Q: The target is a bacterial SnoaL-like domain-containing protein, and the binder is a 94-residue minibinder.

Target sequence: MFTSPNPALNANKQVVYRILRELLDAGHWEKADELLSAEYLQHNPNAQSGRDAVVDYFTKVLKVKPQPLPERLNMKIIAVVAESDLVTVLYPRTVRDPKVAGGSYTTTWYDTWRIKDGKAVEHWDPALLGEVPDLR

Starting binder: SGVVKKEFEDMVELNVDQIDTYDKLIQLVRYLISMAERMLKNPDITKEEKKYLKKLKKALKKLLKEVKKAIKKGEKEITLEEAEKKFAKVFKAQ

Predicted starting complex, target first:
Amino acid sequence: MFTSPNPALNANKQVVYRILRELLDAGHWEKADELLSAEYLQHNPNAQSGRDAVVDYFTKVLKVKPQPLPERLNMKIIAVVAESDLVTVLYPRTVRDPKVAGGSYTTTWYDTWRIKDGKAVEHWDPALLGEVPDLR
Amino acid sequence: SGVVKKEFEDMVELNVDQIDTYDKLIQLVRYLISMAERMLKNPDITKEEKKYLKKLKKALKKLLKEVKKAIKKGEKEITLEEAEKKFAKVFKAQ
């Protein structure tokens, strides 16, 4: 999923793979300066822009501690699509169905990163105001 | 006071509907604890709000310990209903 026969797209997908595996899954936020630009523009209304803000959120707010790197990502992924300087990852998302007691339904989450010079410089997701960032 | 309680209840209500794993649950609990700690540093909170926030933080830390034990036992999935009950218990104790 994180490869492409196009070398530029392959490189961009690999940056995203490292973000998911090393930062988000394993909590190795000391690696953030290798993968995120200092200004890292954030379009999620619940999160601040900047690499330092992302690192502080996970290490100081969520108090995530580093774990061994996983052999497989801890998340289910529907697709990874790369075009131009963008990479989008699609995920299933299970949510409570308010019309069915004890019931749920599946919808879709996504992350889109813009990659420049081997780093993520910009991020989008479909969060609404009030959603806690990055519940995984 | 009632304003702070409603603010925390609203945060849970907006987020609990997707909590189907203990990994998501622990993240929400940690987030709420950090928000309570931030609010306790605000010089404008009343004595009643400060007292409520300290009690809420204690209840959330108790839940955090419970969730950590479940994760250590290898529990991965939680029903949405069970997640809601855990937070209802937190707010009922306040």

Where do they meet?

A: The site is mostly loops, around target R96 and from G130 to R136, with a helical patch at Y57, V61 and L62. The binder approaches mainly with its first two helices. All structures and binding effects here, however plausible, are computed rather than measured.

Q: For the first round, estimate whether N15T with Y31M improves, impairs or maintains binding.

A: It likely impairs it severely. N15, in binder helix 1, hydrogen-bonds to the backbone of target G130 and V132, while Y31, in helix 2, rests against target Y57 and V132. The variant cannot be placed reliably on the target, and either replacement could be responsible.

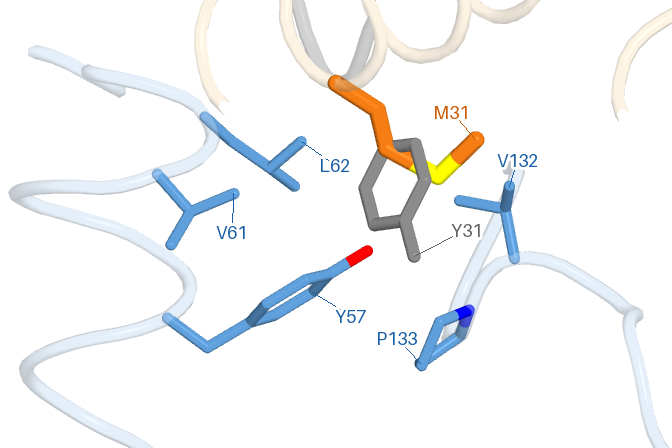
Y31M overlaid on the earlier pose near target Y57 and V132, with the old side chain gray, the new one orange and target residues blue. These views use one predicted model apiece and draw its polar contacts as dashes; the text follows the consensus of the predictions, so the two can differ.

Q: Is binding impaired by D17T?

A: Yes, heavily, in the prediction. D17, in helix 1, holds target R96 through a salt bridge, packing and a hydrogen bond between backbones. With threonine, no dependable binding arrangement emerges. Losing the charge may matter, or branching close to the backbone may distort the helix.

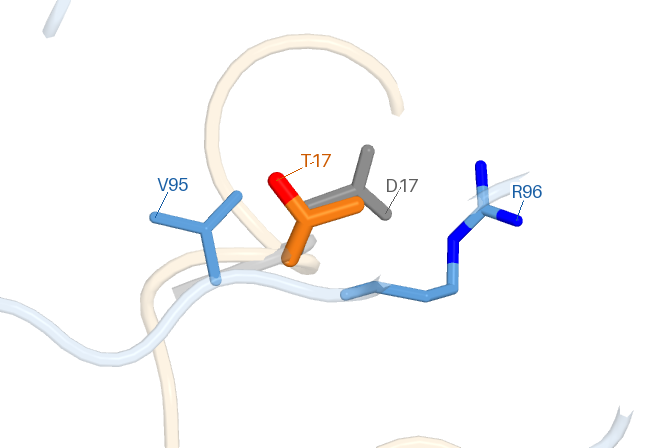
D17T overlaid on the earlier pose, beside target V95 and R96.

Q: Does Q27M improve binding to the target?

A: No, it is predicted to be roughly neutral. Q27, in helix 2, hydrogen-bonds to the backbone of target R136, whereas methionine lies against target L135. Binder E84 also gains packing with target R96. The new contacts may simply offset the lost bond, and Q27 stays.

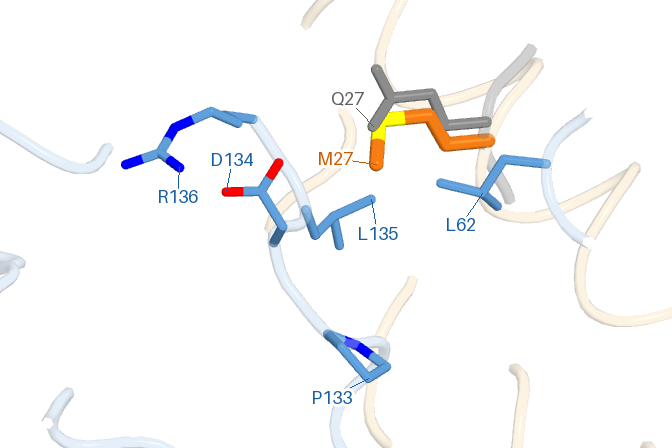
Q27M with target L62, L135 and R136.

Q: Would N15S with L80A make the binder better?

A: Probably not; it looks far worse, and its placement becomes uncertain. Serine may be too short for N15's hydrogen bonds to the target backbone, and alanine removes most of the helix 4 side chain that leans on target R96. The two effects cannot be separated.

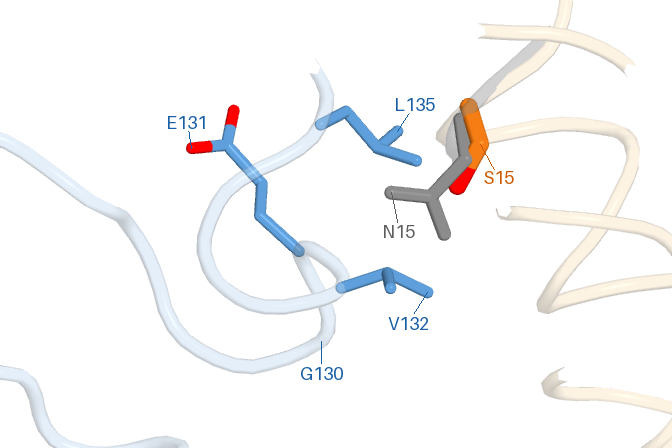
N15S overlaid on the earlier pose, near target G130, E131 and V132.

Q: Is S34R a gain-of-affinity replacement?

A: No, it reduces predicted affinity. Both side chains touch target V61 from helix 2, but binder Y31 loses its contact with target Y57. The much larger arginine may disturb the fit against the target's helical patch.

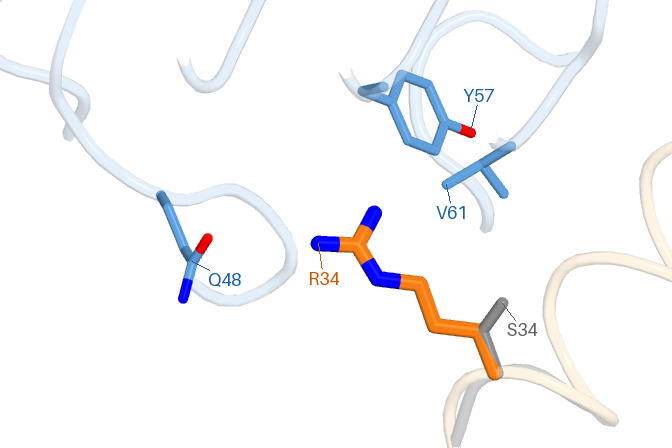
S34R with target Q48, Y57 and V61, the old binder overlaid on the new pose.

Q: What is your estimate for M35Q: improved, impaired or maintained binding?

A: Likely improved. Neither residue at this helix 2 position touches the target consistently, so the contacts do not explain the gain. This variant displaces the starting binder as the best design so far.

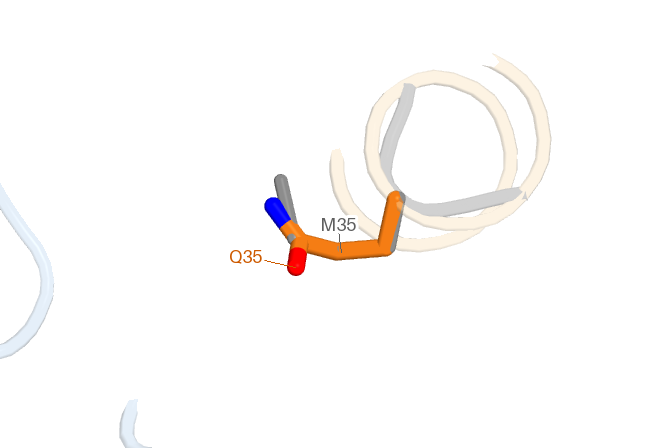
M35Q, with the old binder overlaid on the new pose and no target residue close enough to show.

Q: Is binding impaired by adding V16I and Q18L?

A: Not at all; it is predicted to be enhanced, and both helix 1 replacements carry forward. Q18 sits against target L135, while leucine reaches target R93 and V95 as well. I16 grazes target R96, where valine has no lasting contact, and binder L14 picks up target L128. Leucine plausibly suits the nonpolar surface of V95 and L135, though this round does not isolate it.

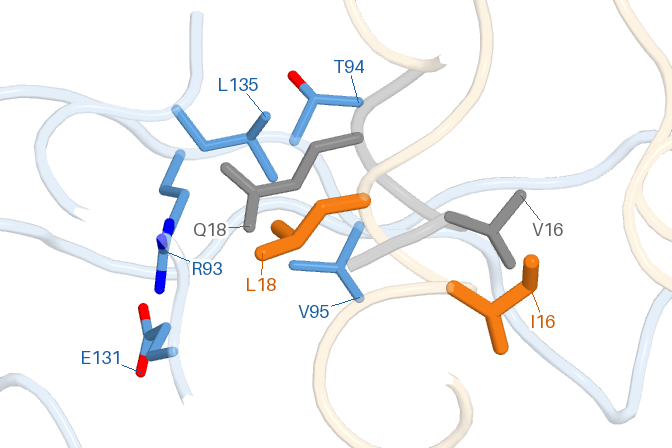
Q18L and V16I with target R93, V95 and L135.

Q: Does L14A with L28E improve binding?

A: No, it makes modelled binding far worse, leaving no trustworthy pose. L14, in helix 1, covers target L128, G130 and E131, and L28, in helix 2, meets target V132. Alanine shrinks one nonpolar contact and glutamate brings a charge to the other, so either could do the damage.

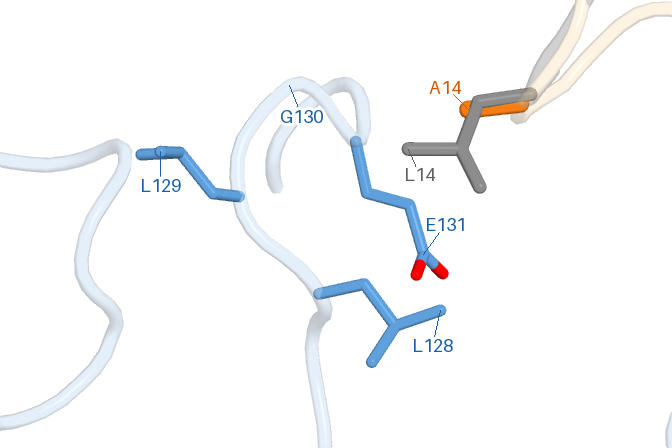
L14A overlaid on the earlier pose, beside target L128 through E131.

Q: Would I19Y with L80W make a better binder?

A: Probably not; it looks much worse. I19, in the loop after helix 1, touches target L135 and bonds through its backbone to target R96. Tyrosine does neither and only brushes target V132, while W80 still meets R96. Binder D17 and E84 gain salt bridges to R96, and binder R30 a hydrogen bond to target L62, but binder L14, Q27 and S34 each lose a contact. The larger rings may shift the interface at a cost that the new polar contacts cannot repay.

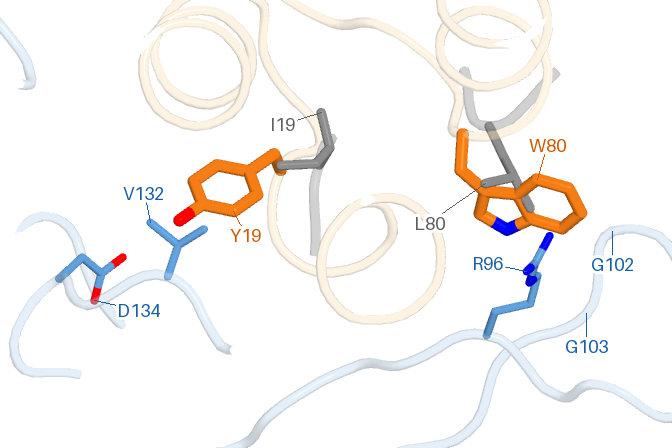
L80W and I19Y with target R96, V132 and D134, the old binder overlaid on the new pose.

Q: Does D17Q with I78E bring a gain in affinity?

A: No, expected affinity is about unchanged, and neither is kept. Q17 retains the backbone bond with target R96 and packs against target V95 instead of R96. Binder loop position 78 loses its own backbone bond to R96. A negative charge at 17 thus seems dispensable here, which suggests that threonine's problem may be shape.

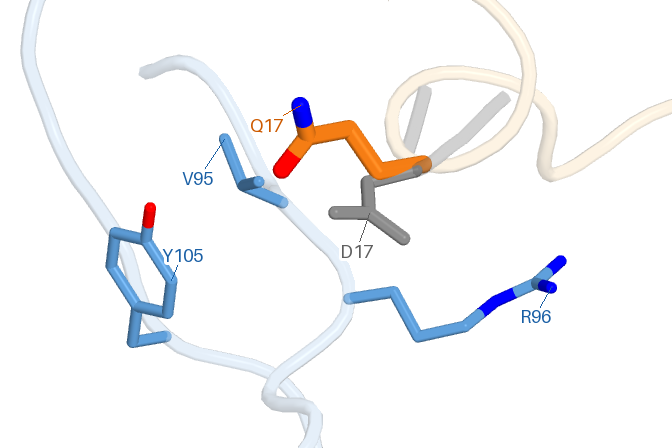
D17Q with target V95, R96 and Y105.

Q: Estimate whether Y31F improves, impairs or maintains binding.

A: It likely improves it. Tyrosine contacts target Y57, V132 and P133. Phenylalanine gives up Y57, keeps the others and adds target N46, G130 and E131. Without the hydroxyl, the ring may settle more closely against the target loop. F31 joins the best design so far.

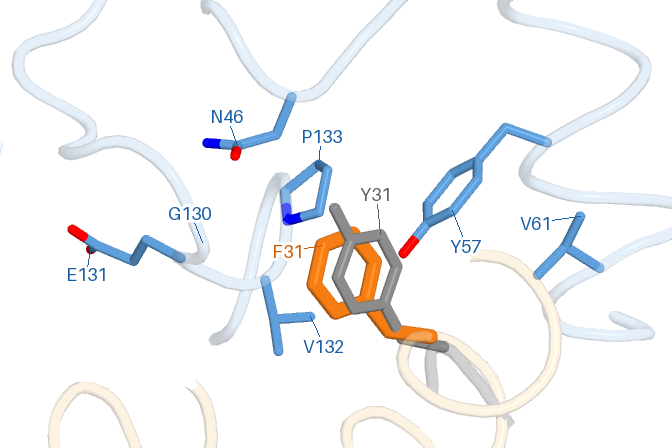
Y31F with target N46, Y57 and G130 through P133.

Q: Is binding impaired by I16L?

A: No, it is predicted to be preserved. The backbone of I16 hydrogen-bonds to target R96 in the current model, whereas leucine only skims that residue. This particular bond appears to matter little. I16 stays.

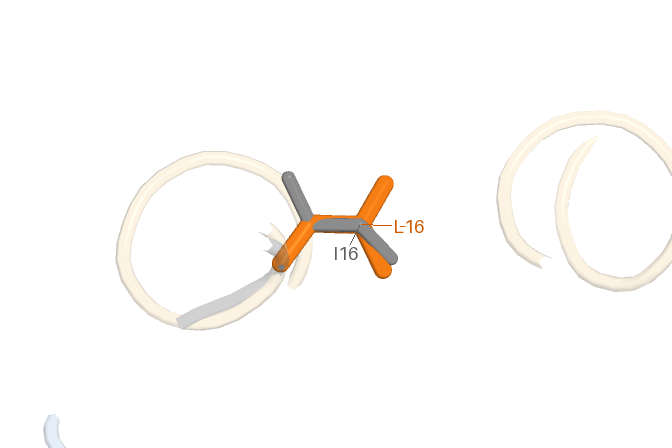
I16L, with no target residue near enough to show.

Q: Does I19D improve binding to the target?

A: No, computed binding is far worse. Aspartate loses this loop position's hold on target L135 and R96. Binder D17 also loses its backbone bond to R96, and binder L18 leaves target R93 and V95 while gaining G102. A new salt bridge from binder E13 to R96 does not rescue it. A charge beside nonpolar L135 probably unsettles the whole segment.

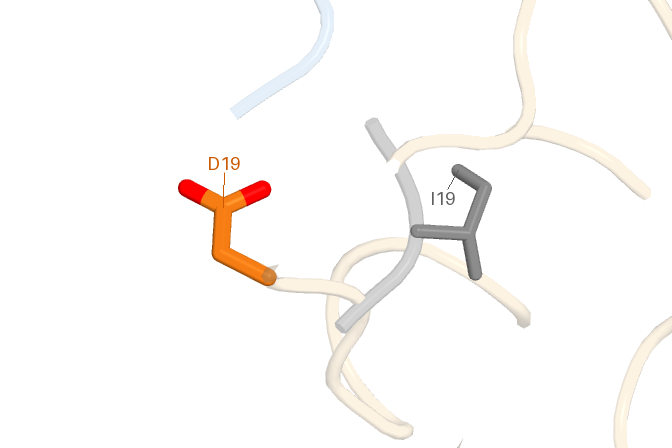
I19D, with the old binder overlaid on the new pose and no target residue within drawing range.

Q: Would Y22L with F31Y make the binder better?

A: Probably not; it looks worse. Position 22, in helix 2, has no stable target contact either way. Tyrosine at 31 keeps target V132 and P133 but loses N46, G130 and E131. That fits the earlier preference for phenylalanine, although Y22L may contribute.

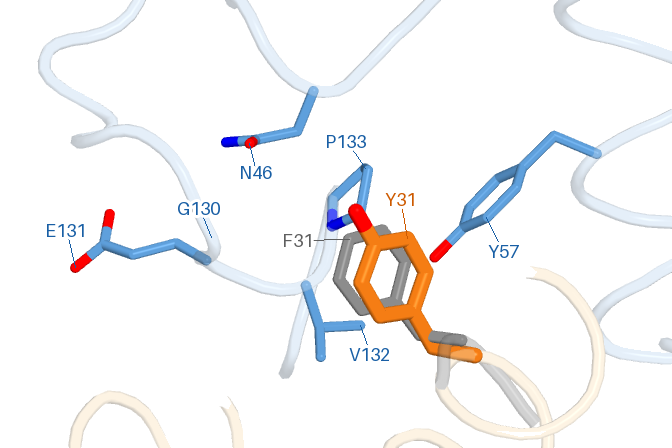
F31Y with target N46, Y57 and G130 through P133.

Q: Is F31M a gain-of-affinity replacement?

A: No, it sharply reduces predicted affinity. Methionine also reaches only target V132 and P133. It is nonpolar, but its slim, flexible chain probably cannot stand in for the broad face of a ring.

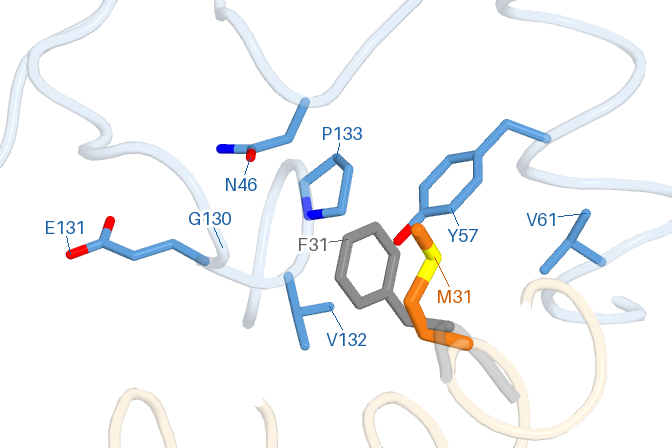
F31M with target N46, V61 and G130 through P133.

Q: Do you expect Q27H with T79Y to improve, impair or maintain binding?

A: The pair likely impairs it greatly. Q27 now lies against target L62 and L135. Histidine keeps both and adds hydrogen bonds to target Y57 and the backbone of P133 and D134. Binder loop position 79 only grazes target R96 either way. Binder N15 and R30 gain contacts, but binder M11 loses target G130, and binder L14 loses target L128 and E131. That helix 1 packing may outweigh the gains, though neither replacement can be blamed alone.

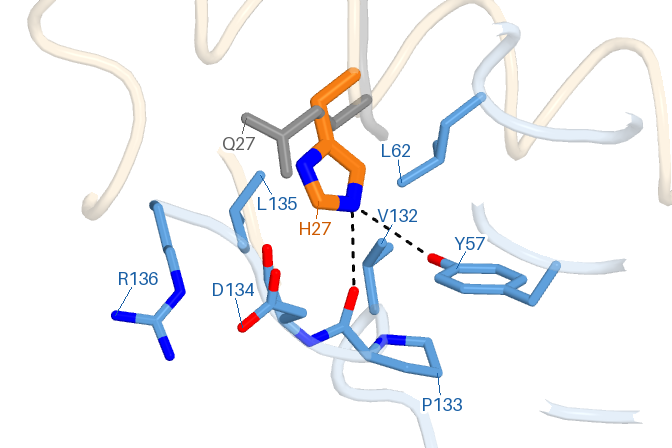
Q27H with target Y57, L62, P133, D134 and L135.

Q: Is binding impaired by I19V?

A: No, it holds about level in the prediction. Valine keeps the backbone bond to target R96 but no longer reaches target L135. Unlike aspartate or tyrosine, a compact, branched, nonpolar residue may preserve the loop's shape. I19 stays.

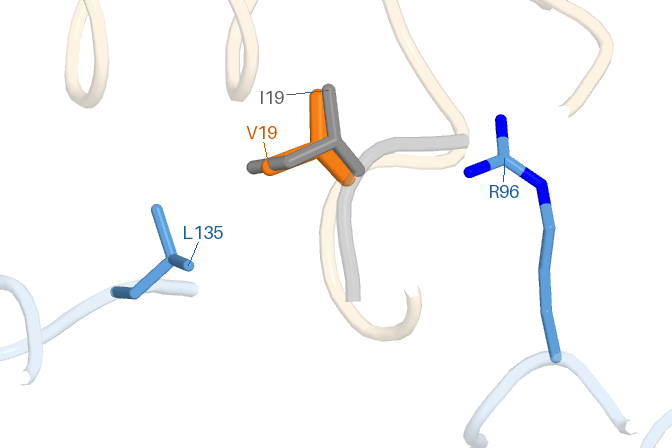
I19V with target R96 and L135.

Q: Which design is best overall?

A: The one carrying V16I, Q18L, Y31F and M35Q. It is predicted to bind far better than the start, with a confidently modelled interface.

Its sequence: SGVVKKEFEDMVELNIDLIDTYDKLIQLVRFLISQAERMLKNPDITKEEKKYLKKLKKALKKLLKEVKKAIKKGEKEITLEEAEKKFAKVFKAQ

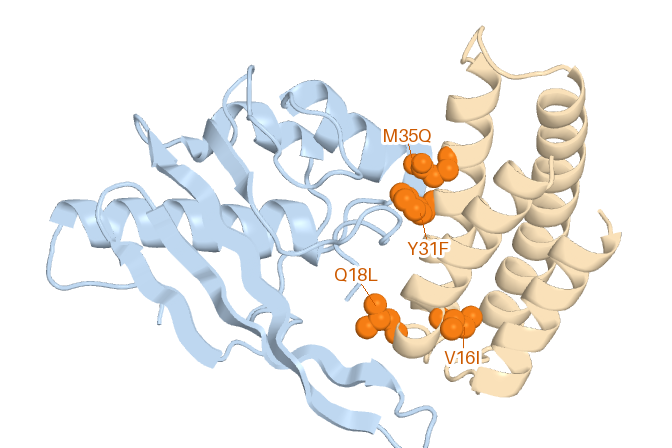
The final complex, with the target pale blue, the binder pale orange and side chains that differ from the start as orange spheres.

Q: What does this target want from a binder?

A: The predictions favor close, mostly nonpolar packing along the target loop from L128 to R136. On the binder, that means phenylalanine at 31, isoleucine or valine at 19, and, on the evidence of paired replacements, leucines at 14, 18 and 28. Hydrogen bonds to the target backbone accompany that packing: binder N15 engages target G130 and V132, and position 17, as aspartate or glutamine, engages target R96, which binder L80 also flanks. Glutamine is favored at 35 for reasons the contacts leave open.

They disfavor threonine at binder position 17, aspartate at 19, methionine at 31 and arginine in place of the small serine at 34. Paired replacements also caution against shortening 14 or 15, putting a charge at 28, or adding large rings at 19 and 80. Extra salt bridges and hydrogen bonds do not assure better predicted binding when existing packing is lost.